The binder covers a patch of the target where strands meet loops. Aromatic and other hydrophobic side chains there lie among acidic ones, with a basic side chain in their midst. The target is a DUF503 domain-containing protein from Bacillota, and the binder is a nanobody of 119 residues. The structures and binding effects described here are plausible, but all of them are computed and none is measured.

Target: MGVRSKTVFVGVLTVELFCHAAMSLKDKRRVLRSLLDRLRGRYNVACAEVDGHDRWQVATIGIASVSNSANHLQDLLAGVLRFIQSSVELEVMDHQVEIW
Starting binder: QVQLQESGGGLVQAGGSLRLSCAASGSVRSILGAGWYRQAPGKLRELVAAIILVGNTNYADSVKGRFTISRDNAKNTVYLQMNSLKAEDTAVYYCNAVIRLVSGPREYWGQGTQVTVSS

Folding the sequences together gives this model.
Amino acid sequence: MGVRSKTVFVGVLTVELFCHAAMSLKDKRRVLRSLLDRLRGRYNVACAEVDGHDRWQVATIGIASVSNSANHLQDLLAGVLRFIQSSVELEVMDHQVEIW
Amino acid sequence: QVQLQESGGGLVQAGGSLRLSCAASGSVRSILGAGWYRQAPGKLRELVAAIILVGNTNYADSVKGRFTISRDNAKNTVYLQMNSLKAEDTAVYYCNAVIRLVSGPREYWGQGTQVTVSS
């Protein structure tokens, strides 16, 4: 078990997504690329599709950030989740937040 | 709880036909999208056919004109009609669906059904 520094926290949001209009992997990848680009442009985060690459309507994305404040990370990731939830092209099936 | 049950696989001669069925049982409100994937030995799993709620369909190039996906909403069942079968169609076929539950959409997979095409 590692001991984390009090000055560095890592926040991770994992989101399972449903792309209701996608009929192919190409369709899904286009929608996801757009979402991930908007997240990176709007928030100080790293993000990627982390599971479901071979599934045409479903994807799992991961979003991460670092801070000296766990509260900041909590607020940031909640905002990211709300932004994703407001998408008309996607529906959130599940999510998980962890702060390390 | 929802389960997907595949049926209709088996051994068939080249040029023959099979019809796969995928029945969704349990607390199904609607099928939002469904598809068939296949995986042959030594190959990656690939999407074969897809159908969405509004009825639009899509097919892998290798099966266009030979395979037809369809659905029967009254029976919560998705079908794959496979005609003019070739040896290269030999694979395990998996039903996949996103189903609307009271709690929201959920993804489900069938157990897989073997299709073997002999020359």
């Amino acid at each position: 078990m590692g001991v984390r520094s009090k000055t560095v926290f890592v926040g991770v949001l994992t989101v399972e997504l449903f792309c209701h209009a996608a009929m192919s992997l190409k369709d899904k990848r286009r929608v996801l690329r757009s979402l991930l680009d908007r997240l990176r442009g709007r928030y100080n985060v790293a993000c990627a599709e982390v599971d479901g690459h071979d599934r045409w309507q479903v994807a799992t994305i991961g979003i991460a950030s670092v801070s000296n404040s766990a509260n900041h990370l909590q607020d940031l990731l909640a905002g990211v989740l709300r932004f994703i939830q407001s998408s008309v092209e996607l529906e959130v099936m599940d999510h998980q937040v962890e702060i390390w | 709880q929802v389960q997907l049950q595949e049926s209709g696989g088996g051994l068939v001669q080249a040029g023959g036909s099979l019809r796969l069925s995928c029945a969704a049982s349990g607390s199904v409100r609607s099928i939002l999208g469904a598809g068939w994937y296949r995986q042959a030995p030594g190959k990656l799993r690939e999407l074969v056919a897809a159908i969405i709620l509004v009825g639009n369909t899509n097919y892998a190039d290798s099966v266009k004109g030979r395979f037809t996906i369809s659905r029967d909403n009254a029976k919560n069942t998705v079908y794959l009609q496979m005609n003019s079968l070739k040896a290269e169609d030999t694979a395990v076929y998996y039903c996949n669906a996103v189903i609307r539950l009271v709690s929201g959409p959920r993804e489900y997979w069938g157990q897989g059904t073997q299709v073997t095409v002999s020359s």

Numbering runs sequentially along each chain, so the binder's numbers do not follow an antibody scheme. In the starting model, the binder's CDR1 places L32 on target F18. In CDR2, A50 packs against target W56, I52 touches both M23 and W56, and N58 hydrogen-bonds to the backbone of M23. CDR3 brings V98 to F18, R100 to E91 in a salt bridge, P105 to F18, E91 and M93, and E107 to R55 in a second salt bridge. The binder's framework adds Y37 and W109 against R55, L47 against W56, and R45 paired with D54.

Step 1 makes G33F/E107K, one change in CDR1 and one in CDR3. Predicted affinity decreases sharply, and the running best stays the starting design. G33 only grazes target W56 and Q57, while E107 pairs with R55 and also packs on V58. The model of the variant is too uncertain to place F33 or K107. A likely factor is charge, since K107 would set a positive side chain against the positive R55, but G33F could contribute too.

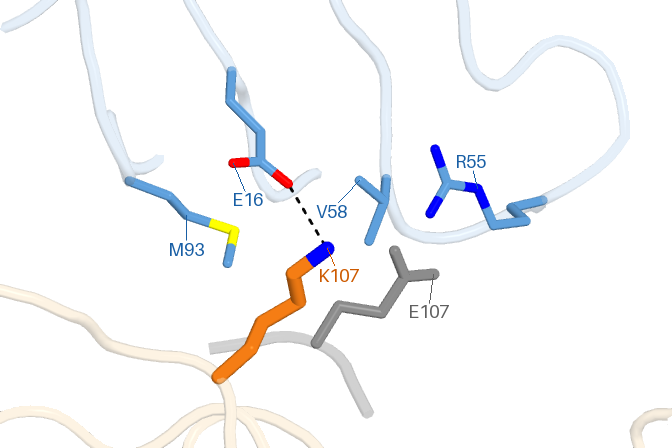
Close-up of E107K, with the old side chain in gray, the new one in orange and target residues E16, R55, V58 and M93 in blue. Only one of the repeated predictions is pictured each time, with dashes for its possible hydrogen bonds; the text goes by what most predictions agree on, which may be fewer bonds.

Step 2 takes the starting design and makes L32D/N56E/P105I, touching all three CDRs. This combination is predicted to strengthen binding, and it becomes the running best. D32 still packs on target F18, as L32 did. E56 now rests on M23, which N56 only grazed, and I105 keeps the contacts of P105 with F18, E91 and M93. R106 loses its hydrogen bond to the backbone of M93. The firmer contact at E56 may help, though the three changes cannot be separated.

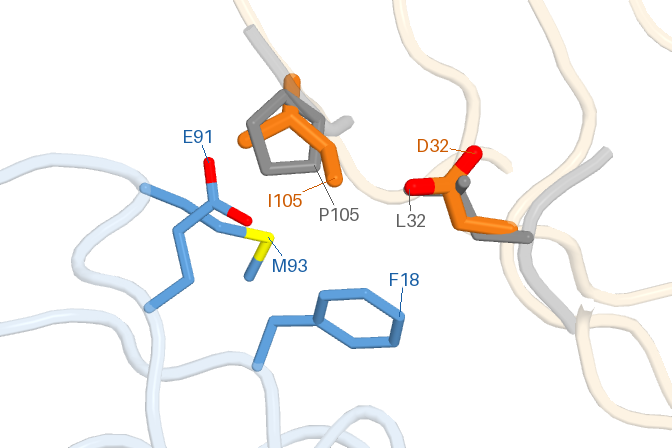
Close-up of P105I and L32D, with target residues F18, E91 and M93.

Step 3 makes I52T/E56N in CDR2 and I105Q in CDR3. Computed binding goes down, and the running best is kept. I52 packs on target M23 and W56, but T52 only brushes M23 and Q57. N56 still reaches M23. Q105 holds on to F18 and M93 and gains a hydrogen bond to E91. The smaller, more polar T52 probably suits this hydrophobic spot less well than I52 does, although the other two changes may also matter.

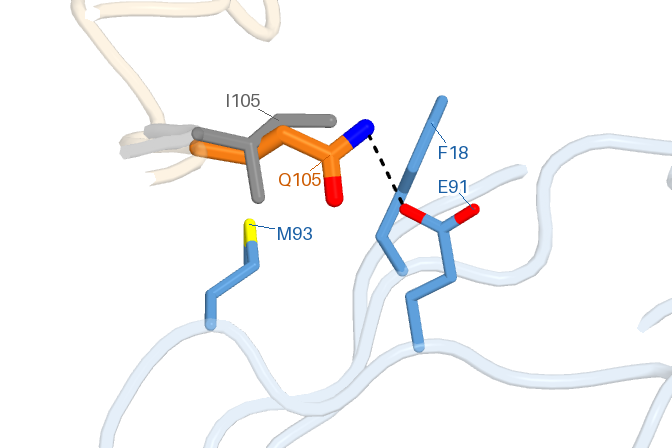
Close-up of I105Q, with target residues F18, E91 and M93.

Step 4 tries E56T/I105P/E107D on the running best. Predicted affinity stays about level, so the changes are not carried forward. T56 packs on target M23 as E56 does, and P105 repeats the contacts of I105. D107, one carbon shorter than E107, keeps the salt bridge with R55 but trades V58 for M93. Elsewhere, the binder's Y37 and N96 gain hydrogen bonds to R55, while N58 loses its bond to the backbone of M23. These gains and losses may roughly cancel.

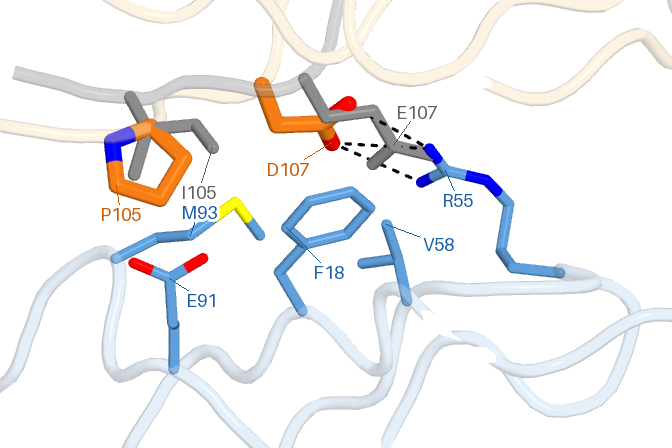
Close-up of I105P and E107D, with target residues F18, R55, V58, E91 and M93.

Step 5 makes G33N in CDR1 and N58D in CDR2. The pair is predicted to weaken binding, and the running best stands. G33 has only light contact with target F18 and Q57, whereas N33 packs on F18, W56 and Q57 and hydrogen-bonds to Q57 and to the backbone of H20. At the other position, D58 loses the hydrogen bond to the backbone of M23 and keeps only a light touch on that residue. The loss at position 58 may outweigh the new contacts at 33.

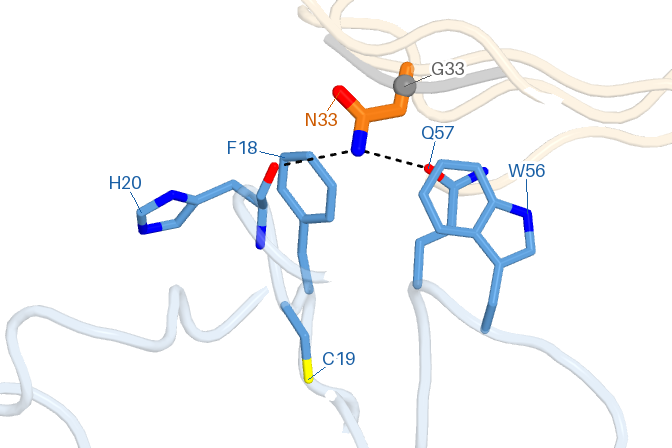
Close-up of G33N, with target residues F18, C19, H20, W56 and Q57.

Step 6 combines T57A/N58Y in CDR2 with R106V in CDR3. Computed binding goes down by a wide margin, leaving the running best unchanged. Beforehand, T57 grazes target M23, N58 packs on M23 and bonds to its backbone, and R106 lightly touches M93. None of the three new side chains can be positioned with confidence. Y58 is much bulkier than N58 and may not fit the same space, but the step does not isolate it.

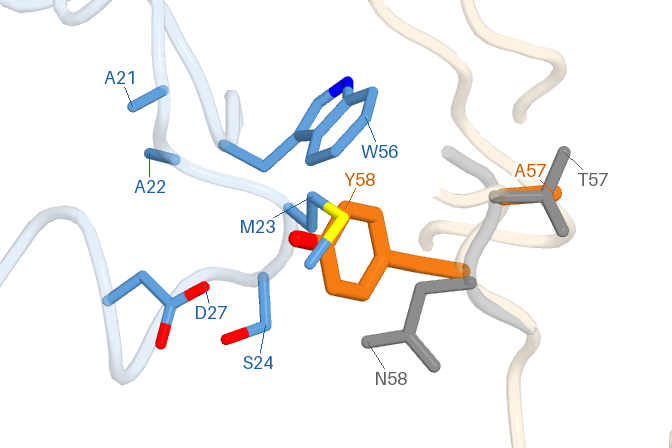
Close-up of N58Y and T57A laid onto the earlier design's pose, with target residues A21, A22, M23, S24, D27 and W56.

Step 7 makes V98M/E107D, both in CDR3. Predicted affinity decreases, and neither change is kept. V98 packs on target F18; M98 does so too and also reaches V58 and M93. D107 keeps its salt bridge with R55 and shifts its packing from V58 to M93, while I105 loses its contact with M93. The longer M98 may crowd its neighbors, so extra contacts need not mean a better predicted fit.

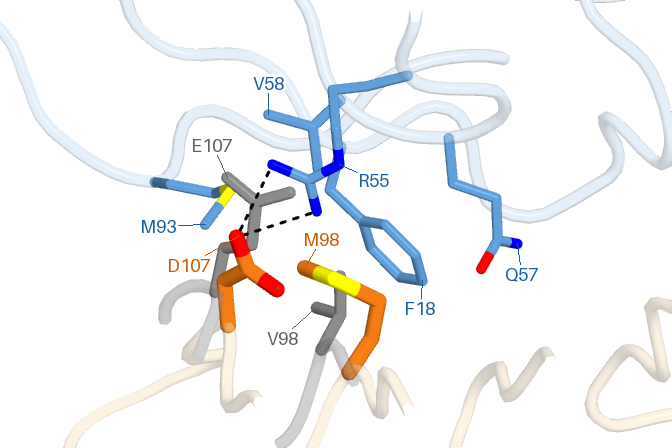
Close-up of V98M and E107D, with target residues F18, R55, Q57, V58 and M93.

Step 8 makes D32V/E56W/V98F, one change in each CDR. It is predicted to diminish binding severely, and the running best holds. D32 and V98 both pack on target F18, and E56 packs on M23. After the changes, the model no longer gives a dependable position for any of them. W56 and F98 on the binder are far larger than the side chains they replace, which may be more than these spots can take.

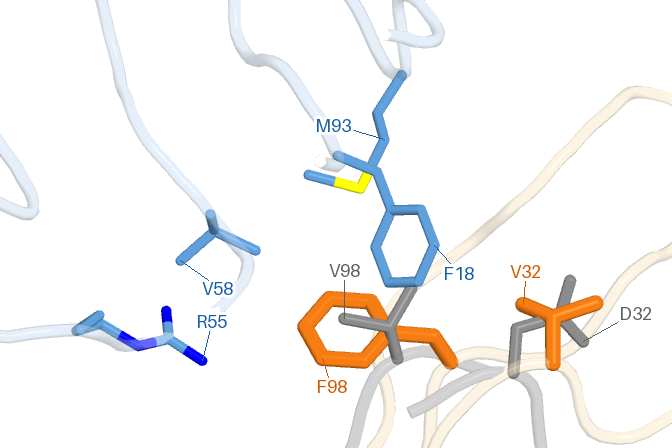
Close-up of V98F and D32V, with target residues F18, R55, V58 and M93.

Step 9 makes R100E/E107Y in CDR3. Computed binding goes down steeply, and the running best remains. R100 forms a salt bridge with target E91, and E107 forms one with R55. The new side chains have no trustworthy placement. Charge offers a simple reading: E100 would face E91 with the same sign, and Y107 has no negative charge to offer R55.

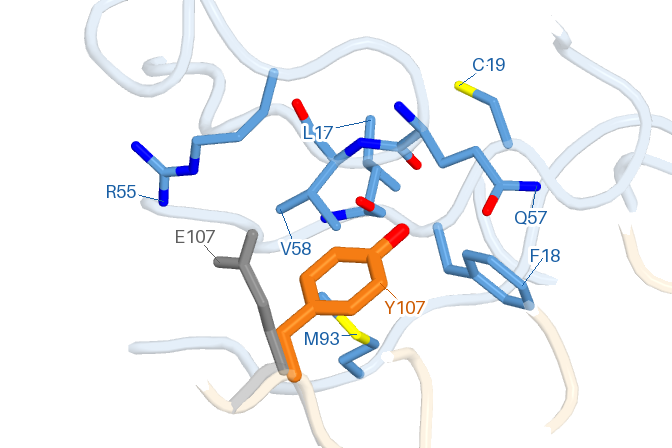
Close-up of E107Y laid onto the earlier design's pose, with target residues L17, F18, C19, R55, Q57, V58 and M93.

Step 10 makes D32S in CDR1 and N58S in CDR2. Predicted affinity decreases greatly, so both are dropped. Yet S32 still packs on target F18, and S58 keeps the hydrogen bond to the backbone of M23 while moving its packing from M23 to W56. These contacts do not account for so large a drop.

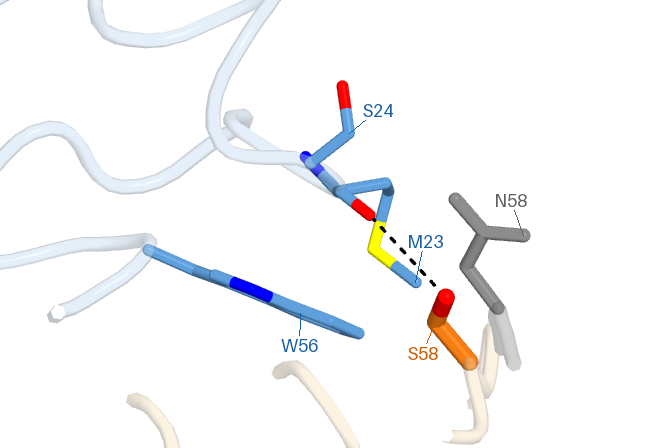
Close-up of N58S, with target residues M23, S24 and W56.

Step 11 makes T57I/V98I/R106A. The trio is predicted to weaken binding, and the running best carries on. I57 brushes target W56 where T57 brushed M23. I98 keeps F18 and adds V58, A106 still lightly touches M93, and the unchanged I52 gains a contact with Q57. On contacts alone this looks no poorer than before, so the cause stays open.

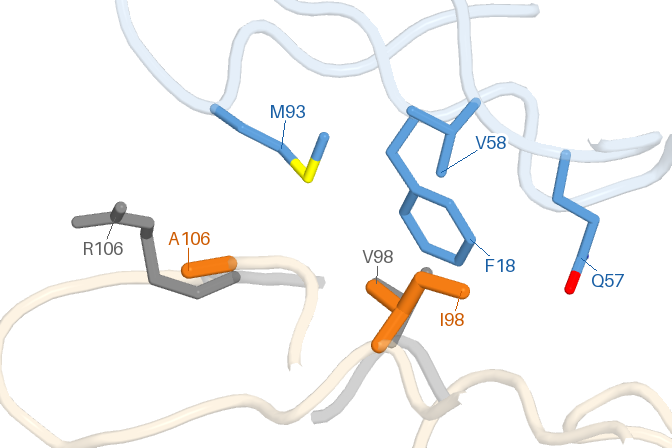
Close-up of V98I and R106A, with target residues F18, Q57, V58 and M93.

Step 12 makes D32Y in CDR1 and I51K in CDR2. Computed binding goes down heavily, and the running best is untouched. D32 packs on target F18, and I51 lightly touches W56. Neither Y32 nor K51 settles into a reliable position. Replacing small, charged D32 with a large aromatic may disturb the fit around F18, but I51K could be just as responsible.

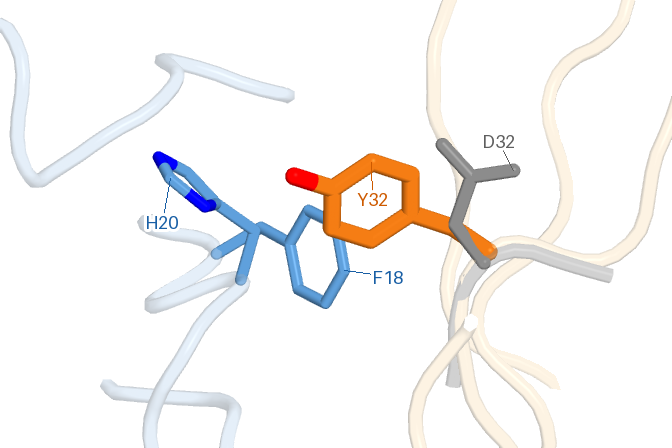
Close-up of D32Y laid onto the earlier design's pose, with target residues F18 and H20.

Step 13 makes I52V in CDR2 and E107L in CDR3. The pair is predicted to weaken binding drastically, and it is set aside. I52 packs on target M23 and W56, and E107 bridges to R55 and packs on V58. The variant's model leaves both new side chains unresolved. L107 carries no charge to pair with R55, which probably contributes.

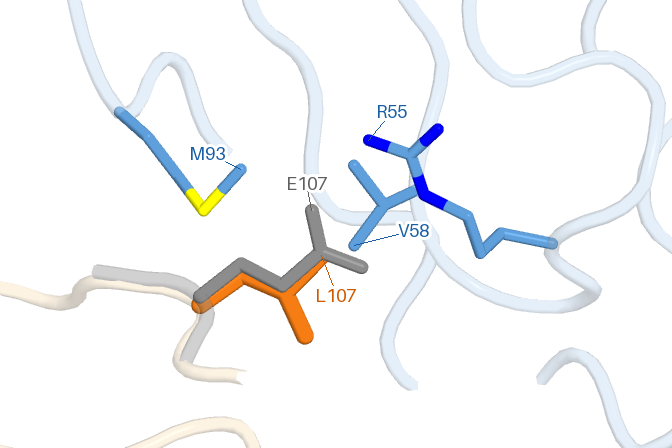
Close-up of E107L laid onto the earlier design's pose, with target residues R55, V58 and M93.

Step 14 makes G33I/N58F/R100S, spanning the three CDRs. Predicted affinity decreases by a large amount, and the running best is retained. Here G33 grazes target F18 and Q57, N58 bonds to the backbone of M23 and packs on that residue, and R100 pairs with E91. Where the replacements would sit is unclear. S100 cannot supply the positive charge that R100 offers E91, a plausible part of the loss.

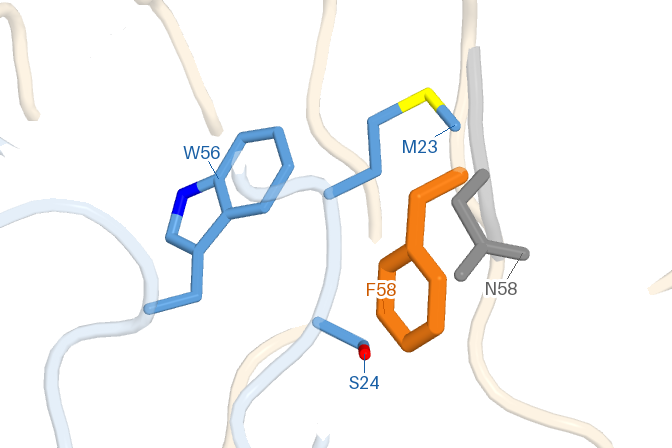
Close-up of N58F laid onto the earlier design's pose, with target residues M23, S24 and W56.

Step 15 makes L101T/G104S, both in CDR3. The pair is predicted to boost binding and becomes the running best, on top of L32D/N56E/P105I. Neither position has a steady contact with the target before or after, so the contacts do not explain the gain. An effect on the loop itself is possible, but nothing here shows it.

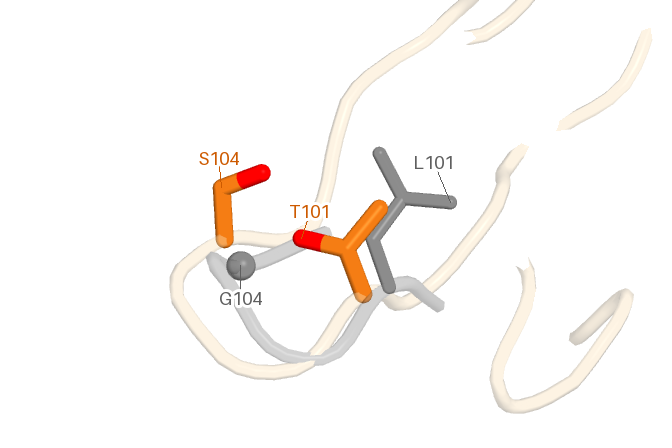
Close-up of L101T and G104S, with no target residue near enough to be drawn.

Step 16 makes G33R/R106G/E107L on this new running best. Computed binding goes down very strongly, and the changes are not kept. In the model now being altered, R106 forms salt bridges with target E16 and D94, and E107 pairs with R55. The variant has no dependable pose. G106 and L107 both lack the charges those pairings need, which fits the drop, though G33R may add to it.

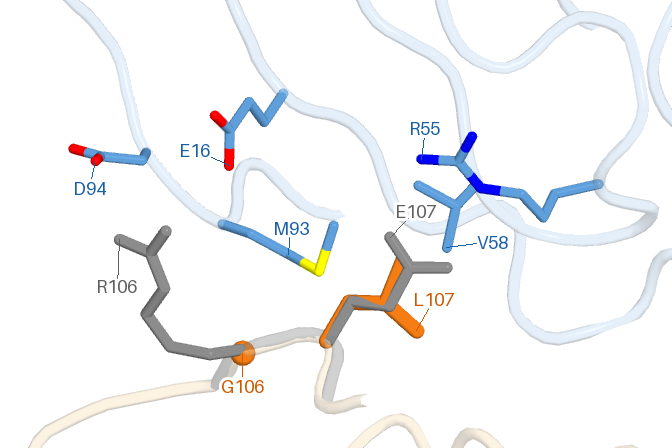
Close-up of E107L and R106G laid onto the earlier design's pose, with target residues E16, R55, V58, M93 and D94.

The best design overall is therefore the one from step 15, carrying L32D/N56E/L101T/G104S/P105I. It is predicted to bind far more strongly than the starting design, and its modelled interface is moderately confident.

Best binder: QVQLQESGGGLVQAGGSLRLSCAASGSVRSIDGAGWYRQAPGKLRELVAAIILVGETNYADSVKGRFTISRDNAKNTVYLQMNSLKAEDTAVYYCNAVIRTVSSIREYWGQGTQVTVSS

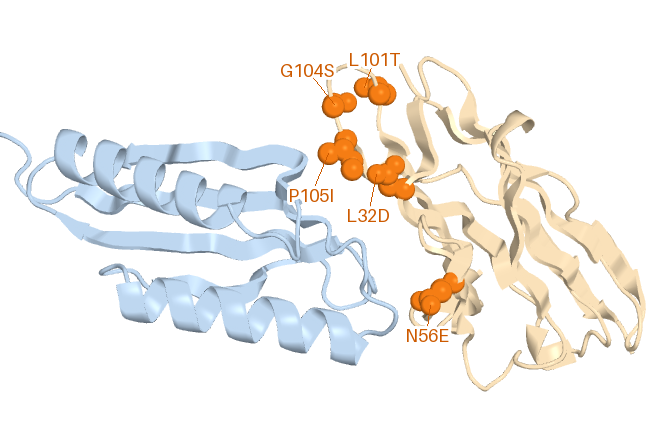
The whole final complex, with the target in pale blue, the binder in pale orange and the side chains that differ from the start as orange spheres.

What this target wants, as far as the predictions show, is a binder that matches its charges and fits closely around its hydrophobic side chains. In CDR3, they favor a positive R100 facing E91 and a negative side chain at 107 facing R55. Every uncharged or positive replacement at 107 falls in a step with a large predicted loss, while D107 appears once in a level step and once in a weaker one. R106 is also best kept, since V, A and G all come with losses.

Around F18, the predictions favor a compact V98 over I, M or F, and D32 over S, V or Y. Position 105 suits a hydrophobic side chain: I105 is in the best design, P105 appears in a level step, and Q105 in a weaker one. Near M23 and W56, I52 and N58 are worth keeping, as every replacement tried lowers the prediction. E56 serves well, T56 appears in a level step, and the bulky W56 on the binder is best avoided. G33 is safest left alone, even though N33 gains contacts. The framework's Y37, R45, L47 and W109, with A50 of CDR2, also support the interface, but they are never varied.

Almost all of this comes from changes made together, so each position's share remains uncertain. The gain with T101 and S104 is a reminder that residues away from the target can matter too.